Fitting a minibinder to an abasic site processing protein

A surface that mixes greasy side chains with arginines and lysines poses a double problem: a binder must cover the nonpolar parts without stripping water from charges it cannot pair. That was the problem at this site, formed largely by loops, on an abasic site processing protein from Pseudomonadota.

Target sequence: MCGRYALFSKNKIKKKFNIFIKPNYNLCPSNTVLVLDKEATPKFMKWHFKPLWGKSSFNIINARIETLSSKAVFKNSLRCIFIADGYFEWKRIKNIKKPFYHYYKSDLMFFAGIYNSNLECCIVTKESNKEISHIHNRQPLLLKKLSLKNWLKSNYDSSDISNDLIYYHEVDVKVNNPHNNDISNILEIK

The starting binder had 66 residues and four helices: NVEDIVDDIINFLIMFSRKQKRFSVESDEFREFLRFMNPDASDEEIEEAIERAEEDPLFFIYSEFN

Here is the predicted structure of the unmutated complex.
Amino acid sequence: MCGRYALFSKNKIKKKFNIFIKPNYNLCPSNTVLVLDKEATPKFMKWHFKPLWGKSSFNIINARIETLSSKAVFKNSLRCIFIADGYFEWKRIKNIKKPFYHYYKSDLMFFAGIYNSNLECCIVTKESNKEISHIHNRQPLLLKKLSLKNWLKSNYDSSDISNDLIYYHEVDVKVNNPHNNDISNILEIK
Amino acid sequence: NVEDIVDDIINFLIMFSRKQKRFSVESDEFREFLRFMNPDASDEEIEEAIERAEEDPLFFIYSEFN
């Protein structure tokens, strides 16, 4: 389950997308987040996908790629791209939960996503790559920069998955509190 | 499948954690959400997924133990 991420590279976002963002080092479910819509247009959407025929309290933050096409709740969903600097996952060691920040060394991450006509979105997840699976068994579906439109136009296959090296380090547990959203959330402890 | 139900449990718990209420796997809202997301799931699959979800790090972060 992917439940936290960061987007803080405001100059890079302005240059690439002509969009102003406020740096956020702890994006949480139901926050307003920057995505590319089905036309690859930058949009701000709510990170909580609400199925149109369910209760208004049914909020979905992830969809598994393995069953995305078979679950009725995702029928007629549109495809989007989450823009991120990196994401957080927790490793369980006995009774201790240790947060790790995951990132690309020199570029943005692009998560596959879905959304609805109300501009409500969720992250698409996959089984973690072997190199990071000791931290957590799920990760965002990370797309190659040159393959984003394959996802958006429903022409996605496994060749569109990024093979870039994911770097990670342990961060302070203060990131657990959703009100802590400053740069110290991504700094390596020790 | 059971893996989908496990993720749906964690999803519910993350969204529920914003409420000042005690979470219970026996609650009608929780069970209704799981059936909504997984209409073909058997009772055995749901109970297996609950057991597996209780092992997940995020379950402990977002659930009440008291």
């Amino acid at each position: 389950m992917c439940g936290r991420y960061a987007l803080f590279s405001k100059n890079k976002i302005k240059k690439k997308f002509n969009i102003f963002i406020k740096p956020n080092y702890n994006l949480c479910p139901s926050n307003t987040v920057l995505v590319l819509d089905k036309e690859a247009t930058p949009k701000f959407m709510k990170w909580h996908f609400k199925p149109l025929w369910g209760k208004s309290s049914f909020n979905i933050i992830n969809a598994r790629i393995e069953t995305l096409s078979s679950k009725a709740v995702f029928k007629n969903s549109l495809r989007c791209i989450f823009i991120a600097d990196g994401y957080f996952e927790w490793k369980r060691i006995k009774n201790i939960k240790k947060p790790f920040y995951h990132y690309y060394k020199s570029d943005l991450m692009f998560f596959a996503g879905i959304y609805n006509s109300n501009l409500e979105c969720c992250i698409v997840t996959k089984e973690s790559n072997k190199e990071i699976s000791h931290i957590h068994n799920r990760q965002p579906l990370l797309l190659k920069k040159l393959s984003l439109k394959n996802w958006l136009k429903s022409n996605y296959d496994s060749s569109d998955i990024s093979n870039d090296l994911i770097y990670y380090h342990e961060v302070d547990v203060k990131v657990n509190n959703p009100h802590n959203n400053d740069i110290s959330n991504i700094l390596e402890i020790k | 499948n059971v893996e989908d139900i496990v993720d749906d449990i964690i999803n519910f718990l993350i969204m529920f954690s914003r409420k000042q209420k005690r979470f219970s796997v026996e609650s009608d809202e929780f069970r209704e959400f799981l059936r909504f997301m997984n209409p073909d799931a058997s009772d055995e699959e749901i109970e297996e997924a609950i057991e597996r979800a209780e092992e997940d790090p995020l379950f402990f972060i977002y659930s009440e133990f008291n």

Structures and binding effects here were all model predictions, and experiments might show otherwise. Each round made one or more mutations in the incumbent, the best design up to that point.

Round 1 made F33Y in binder helix 2, where the phenylalanine had rested against target F58. It seemed from the prediction that the variant bound less strongly than the incumbent, and it was dropped. No reliable pose emerged, so a poorly accommodated hydroxyl could be no more than a guess.

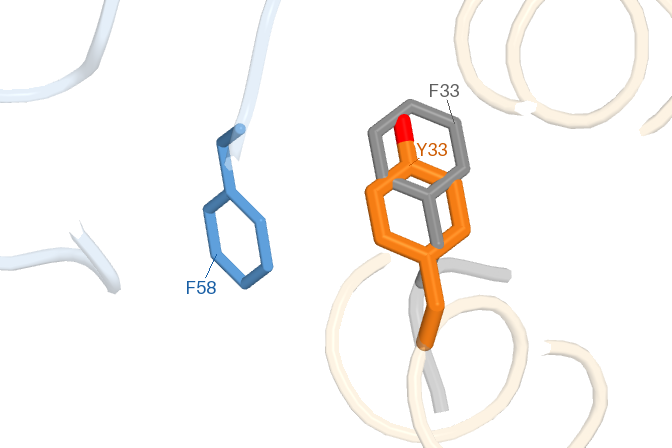
Binder F33Y near target F58, with the old side chain gray, the new one orange and the target's residues blue. Each close-up shows one of several predicted models, with close polar atoms joined by dashes; a bond that most other predictions lack is treated as absent in the text.

Round 2 made E55W in helix 3. The glutamate had formed a salt bridge and a backbone hydrogen bond with target R92. The mutation pushed predicted binding upward and was kept. The tryptophan lay against R92, while binder P57 lost touch with that arginine. A broad aromatic ring can stack with a guanidinium group, which may have been worth more than the ion pair.

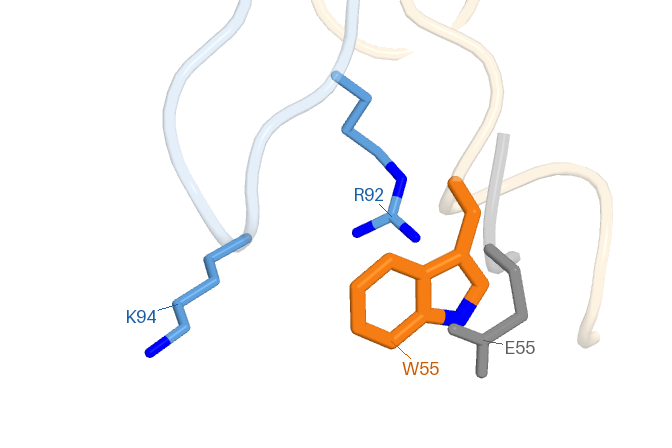
Binder E55W with target R92 and K94.

Round 3 combined N11S and R18I in helix 1 with F60E in helix 4. Binder N11 had touched target I60 and hydrogen-bonded to the backbone of target I61; binder R18 had touched target S30, and binder F60 target K97. Modelled binding was greatly enhanced, and all three were carried forward.

The serine kept the asparagine's contacts with less bulk, the isoleucine covered target P29 as well as S30, and the glutamate paired with target R92 and K97. Better nonpolar packing and charge matching were both plausible causes, but no single mutation could be credited.

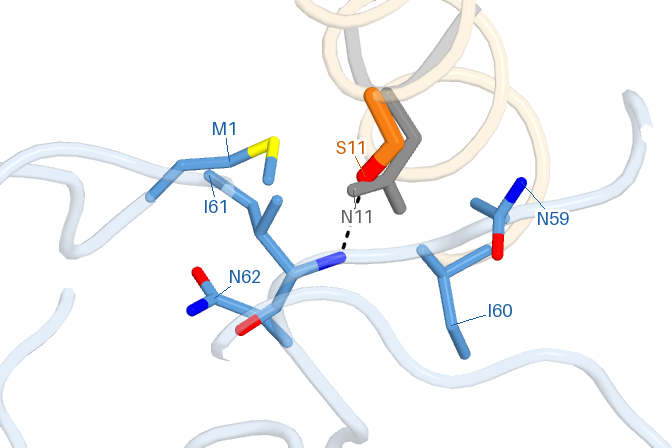
Binder N11S with target M1, N59, I60, I61 and N62.

Round 4 made E3D in helix 1, along with F33N and E60R. Binder E3 had leaned on target R64, binder F33 on target F58 and I60, and binder E60 had paired with target R92 and K97. Predicted affinity sank far below the incumbent's, and the set was discarded.

The aspartate formed a salt bridge with R64. The asparagine hydrogen-bonded to target S57 and still touched F58, but left I60. The arginine gave up both ion pairs and put positive charge beside K97. Either of the latter two mutations could have explained the loss.

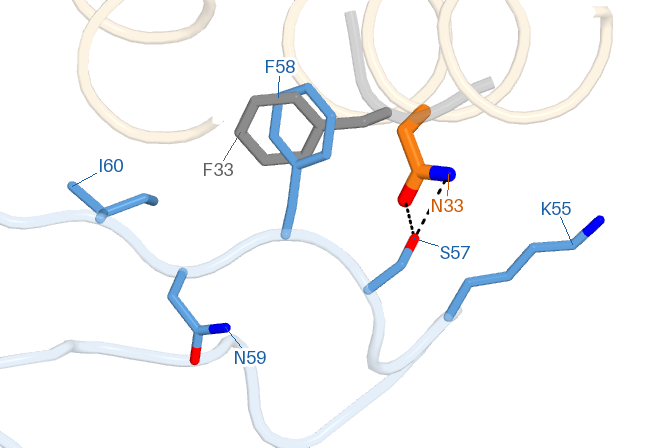
Binder F33N with target K55, S57, F58, N59 and I60.

Round 5 paired E3D, again beside target R64, with F65L in helix 4, where the ring had touched target N176, N177 and P178. This variant appeared in the model to bind more strongly, and it became the incumbent. Binder D3 formed a salt bridge with R64 as binder D4 lost its own, and the leucine touched only P178. An exchanged ion pair and reduced packing did not readily explain the gain, and neither mutation was tested alone.

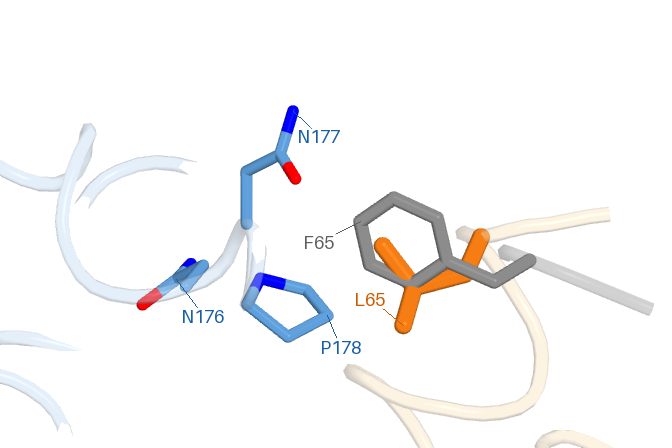
Binder F65L with target N176, N177 and P178.

Round 6 made F36M in helix 2. The phenylalanine had nestled among target P51, W53, G54, F58 and V73. The mutation moved computed binding downward, so F36 stayed. Methionine reached only W53 and F58, and neighboring binder M37 lost target P51. A thin, flexible chain apparently could not fill this patch as a flat ring did, although both were nonpolar.

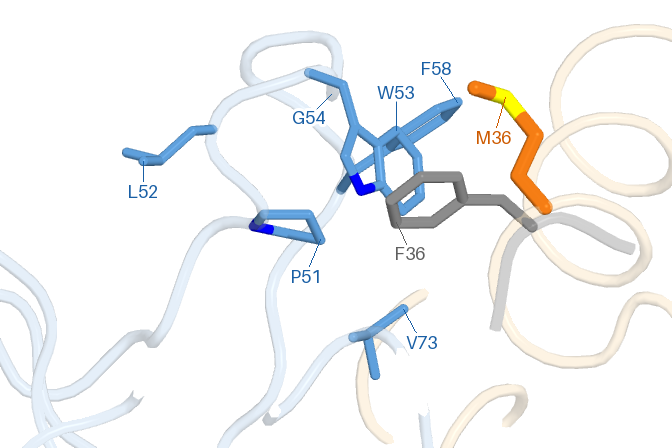
Binder F36M with target P51, L52, W53, G54, F58 and V73.

Round 7 made Y62L in helix 4, where the tyrosine had both lain against target R4 and hydrogen-bonded to it. Predicted binding was sharply diminished, and the mutation was rejected. Leucine touched target P178 instead, and binder L58 lost contact with target M1. Tyrosine offers a ring tipped with a polar group, and leucine's lack of both probably left the arginine poorly partnered.

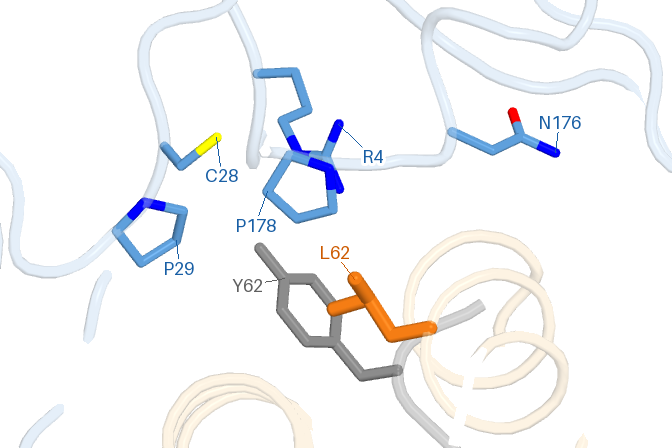
Binder Y62L with target R4, C28, P29, N176 and P178.

Round 8 combined E29F in helix 2 with L58V in helix 4. The glutamate had hydrogen-bonded to target S57, and the leucine had touched target M1, G3 and W90. Expected affinity fell below the incumbent's, and neither was kept. The phenylalanine met target S57 and F58 without a hydrogen bond, while the shorter valine reached only W90. The added ring evidently did not repay the lost bond, the lost reach, or both.

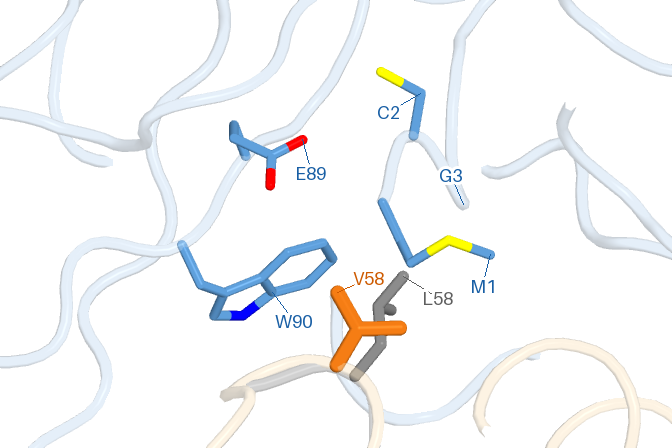
Binder L58V with target M1, C2, G3, E89 and W90.

Round 9 made D7Y in helix 1 and E32R in helix 2. Binder D7 had touched target M1 and paired with target R64; binder E32 had touched target F58 and paired with target K55. The model suggested weaker binding, and the incumbent stood.

The tyrosine spread onto target N62 and hydrogen-bonded to target T125 and R138, but could not form a salt bridge. The arginine brought positive charge close to K55. Lost ion pairs and repulsion probably outweighed the new contacts.

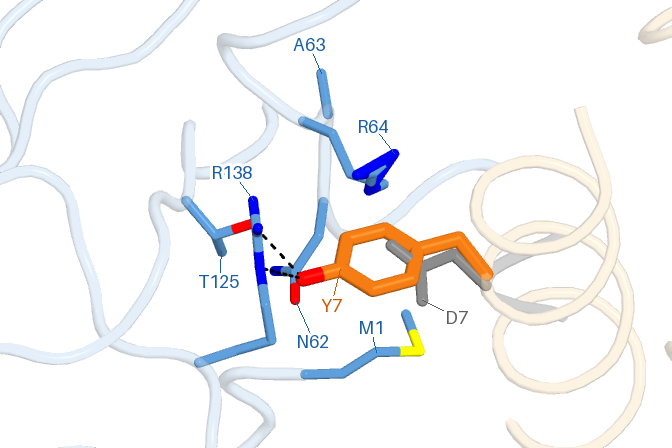
Binder D7Y with target M1, N62, A63, R64, T125 and R138.

Round 10 made E29L and F33L, replacing the hydrogen-bond partner of target S57 and the ring against target F58 and I60. Together they drove predicted binding steeply downward and were discarded. Binder L29 found no lasting partner, binder L33 held only F58, and binder E32 lost its salt bridge to target K55. The pair seemed to loosen helix 2 from this target loop.

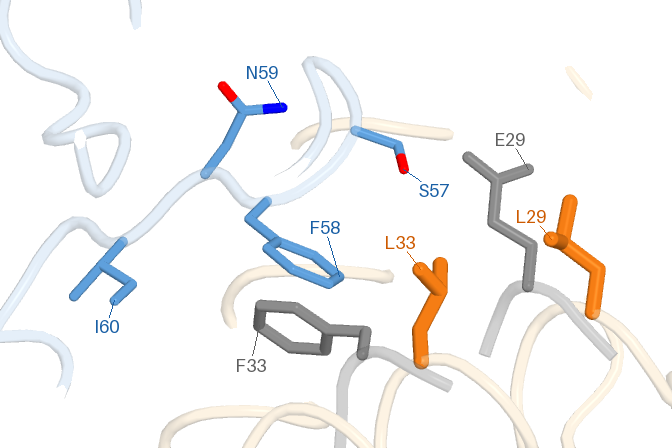
Binder F33L and E29L with target S57, F58, N59 and I60.

Round 11 combined D7Y, K19Q at the far end of helix 1, and F33W. Binder D7 had engaged target M1 and R64, binder K19 had only grazed target S56 and S57, and binder F33 had covered target F58 and I60. Computed binding was diminished, and the set was dropped.

The tyrosine again hydrogen-bonded to target T125 and R138, and the glutamine made no stable contact. Tryptophan, despite its size, missed I60, while binder E29 and E32 lost their polar links to the target. Position 33 appeared to need a particular shape, though the accompanying mutations blurred that inference.

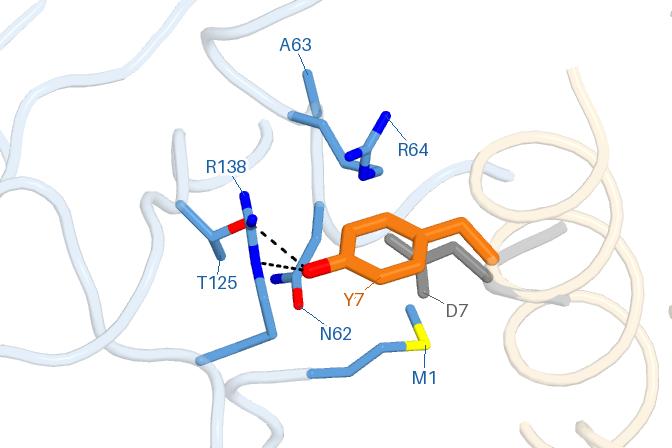
Binder D7Y with target M1, N62, A63, R64, T125 and R138.

Round 12 made D4P in helix 1 and M37Q in helix 2. The aspartate had hydrogen-bonded to target T67, and the methionine had lain against target P51, I60 and V73. Modelled affinity dropped well below the incumbent's, and both were rejected. Proline touched target R64 and T67 without the hydrogen bond, and glutamine retained only V73. An amide probably suited this greasy patch poorly, and proline may also have strained the helix.

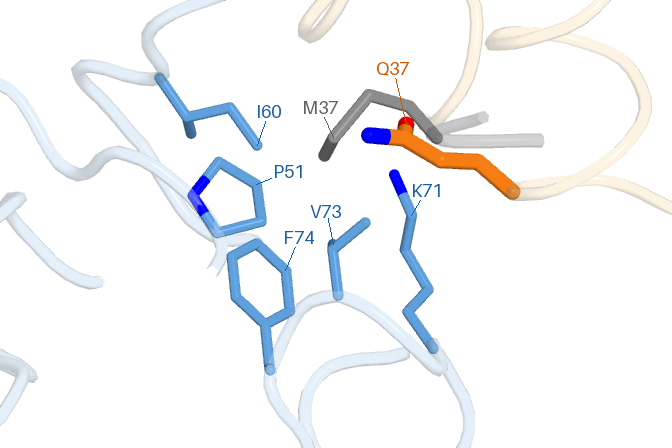
Binder M37Q with target P51, I60, K71, V73 and F74.

Round 13 combined E32D, M37K and W55K. Binder E32 had engaged target K55 and F58, binder M37 the patch at target P51, I60 and V73, and binder W55 target R92, by packing and a backbone hydrogen bond. The variant seemed, by prediction, to bind far less strongly and was set aside.

The aspartate, perhaps too short, lost its partners. Binder K37 only brushed P51 and I60, and binder K55 kept just the backbone bond. Lysines beside a nonpolar patch and an arginine were both plausible liabilities.

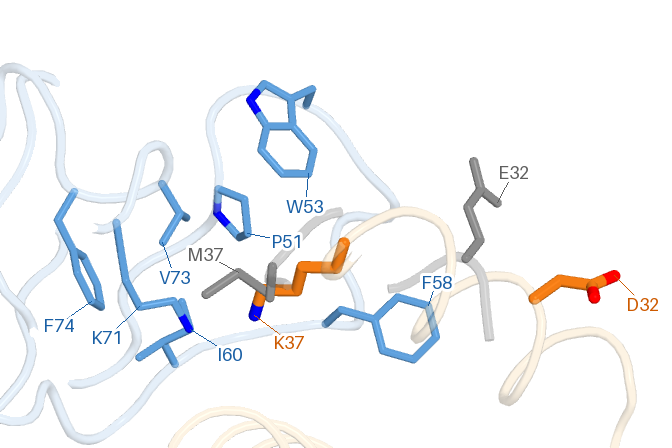
Binder M37K and E32D with target P51, W53, F58, I60, K71, V73 and F74.

Round 14 made E64D and L65H in helix 4, where the glutamate had paired with target K97 and the leucine had touched target P178. The pair sent expected binding downward and was not kept. Neither new side chain stayed in contact with the target. Aspartate probably lacked the reach, and the more polar histidine may have been a poorer partner for proline.

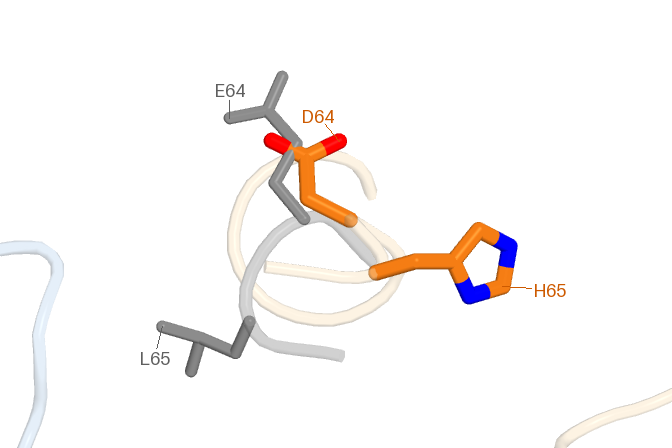
Binder L65H and E64D, with the old binder laid onto the new pose and no target residue near enough to draw.

Round 15 made S11Y. The serine had touched target I60 and hydrogen-bonded to the backbone of target I61. Predicted binding was greatly diminished, so serine remained. Tyrosine added contacts with target M1 and N62 and bonded to the N62 backbone instead, but binder D3 lost its salt bridge and binder D7 its packing with target R64. Where asparagine and serine had both fitted, the large ring probably shifted helix 1.

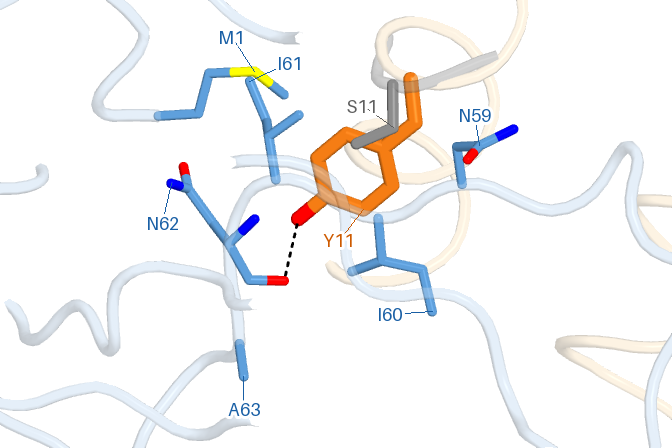
Binder S11Y with target M1, N59, I60, I61, N62 and A63.

Round 16 combined D4H, K19Q and E64D. Binder D4 had hydrogen-bonded to target T67, binder K19 had skimmed target S56 and S57, and binder E64 had paired with target K97. Computed affinity fell below the incumbent's, and the set was dropped. Histidine still touched T67 but hydrogen-bonded to target K71 instead, and the other two made no lasting contact. Losing the K97 ion pair, as in round 14, may have contributed.

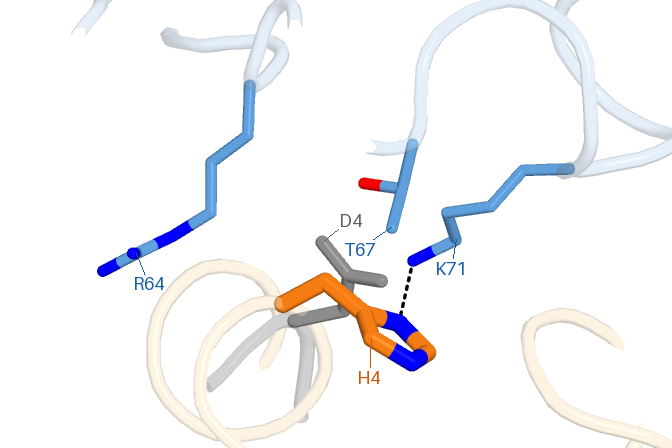
Binder D4H with target R64, T67 and K71.

The best design was therefore the one from round 5, carrying E3D, N11S, R18I, E55W, F60E and F65L. It had a confidently modelled interface and was predicted to bind far better than the start.

Its sequence was: NVDDIVDDIISFLIMFSIKQKRFSVESDEFREFLRFMNPDASDEEIEEAIERAEWDPLFEIYSELN

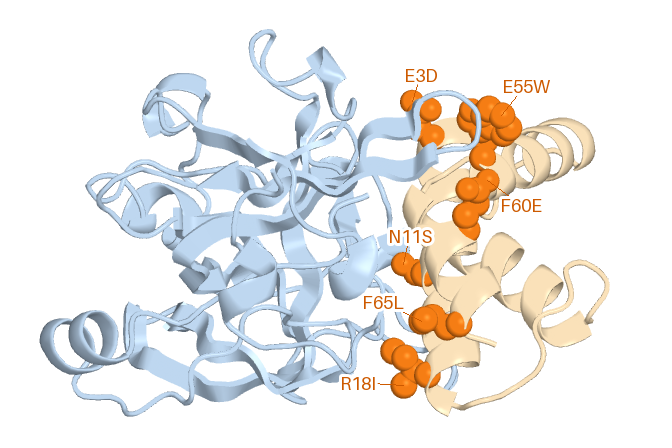
The final complex, with the target pale blue, the binder pale orange and side chains that differ from the start as orange spheres.

The predictions favored a nonpolar center: phenylalanines at binder positions 33 and 36 and methionine at 37, covering target P51, W53, F58, I60 and V73. They favored tryptophan at binder 55 against target R92, tyrosine at binder 62 against target R4, and a small polar residue at binder 11 beside the target backbone.

On evidence from combined mutations, they also favored acids facing the target's positive charges: aspartates at binder 3 and 7 for R64, and glutamates at binder 32 for K55, 60 for R92 and K97, and 64 for K97. The preferred design had hydrogen-bonding acids at binder 4 and 29, and aliphatic chains at binder 18, 58 and 65 against target P29, W90 and P178, respectively.

The predictions argued against positive charge facing the target's lysines and arginines, polar groups in the nonpolar center, shorter replacements at binder 32, 58 and 64, and bulk at binder 11. Extra contacts did not by themselves improve predicted binding when existing partnerships were lost.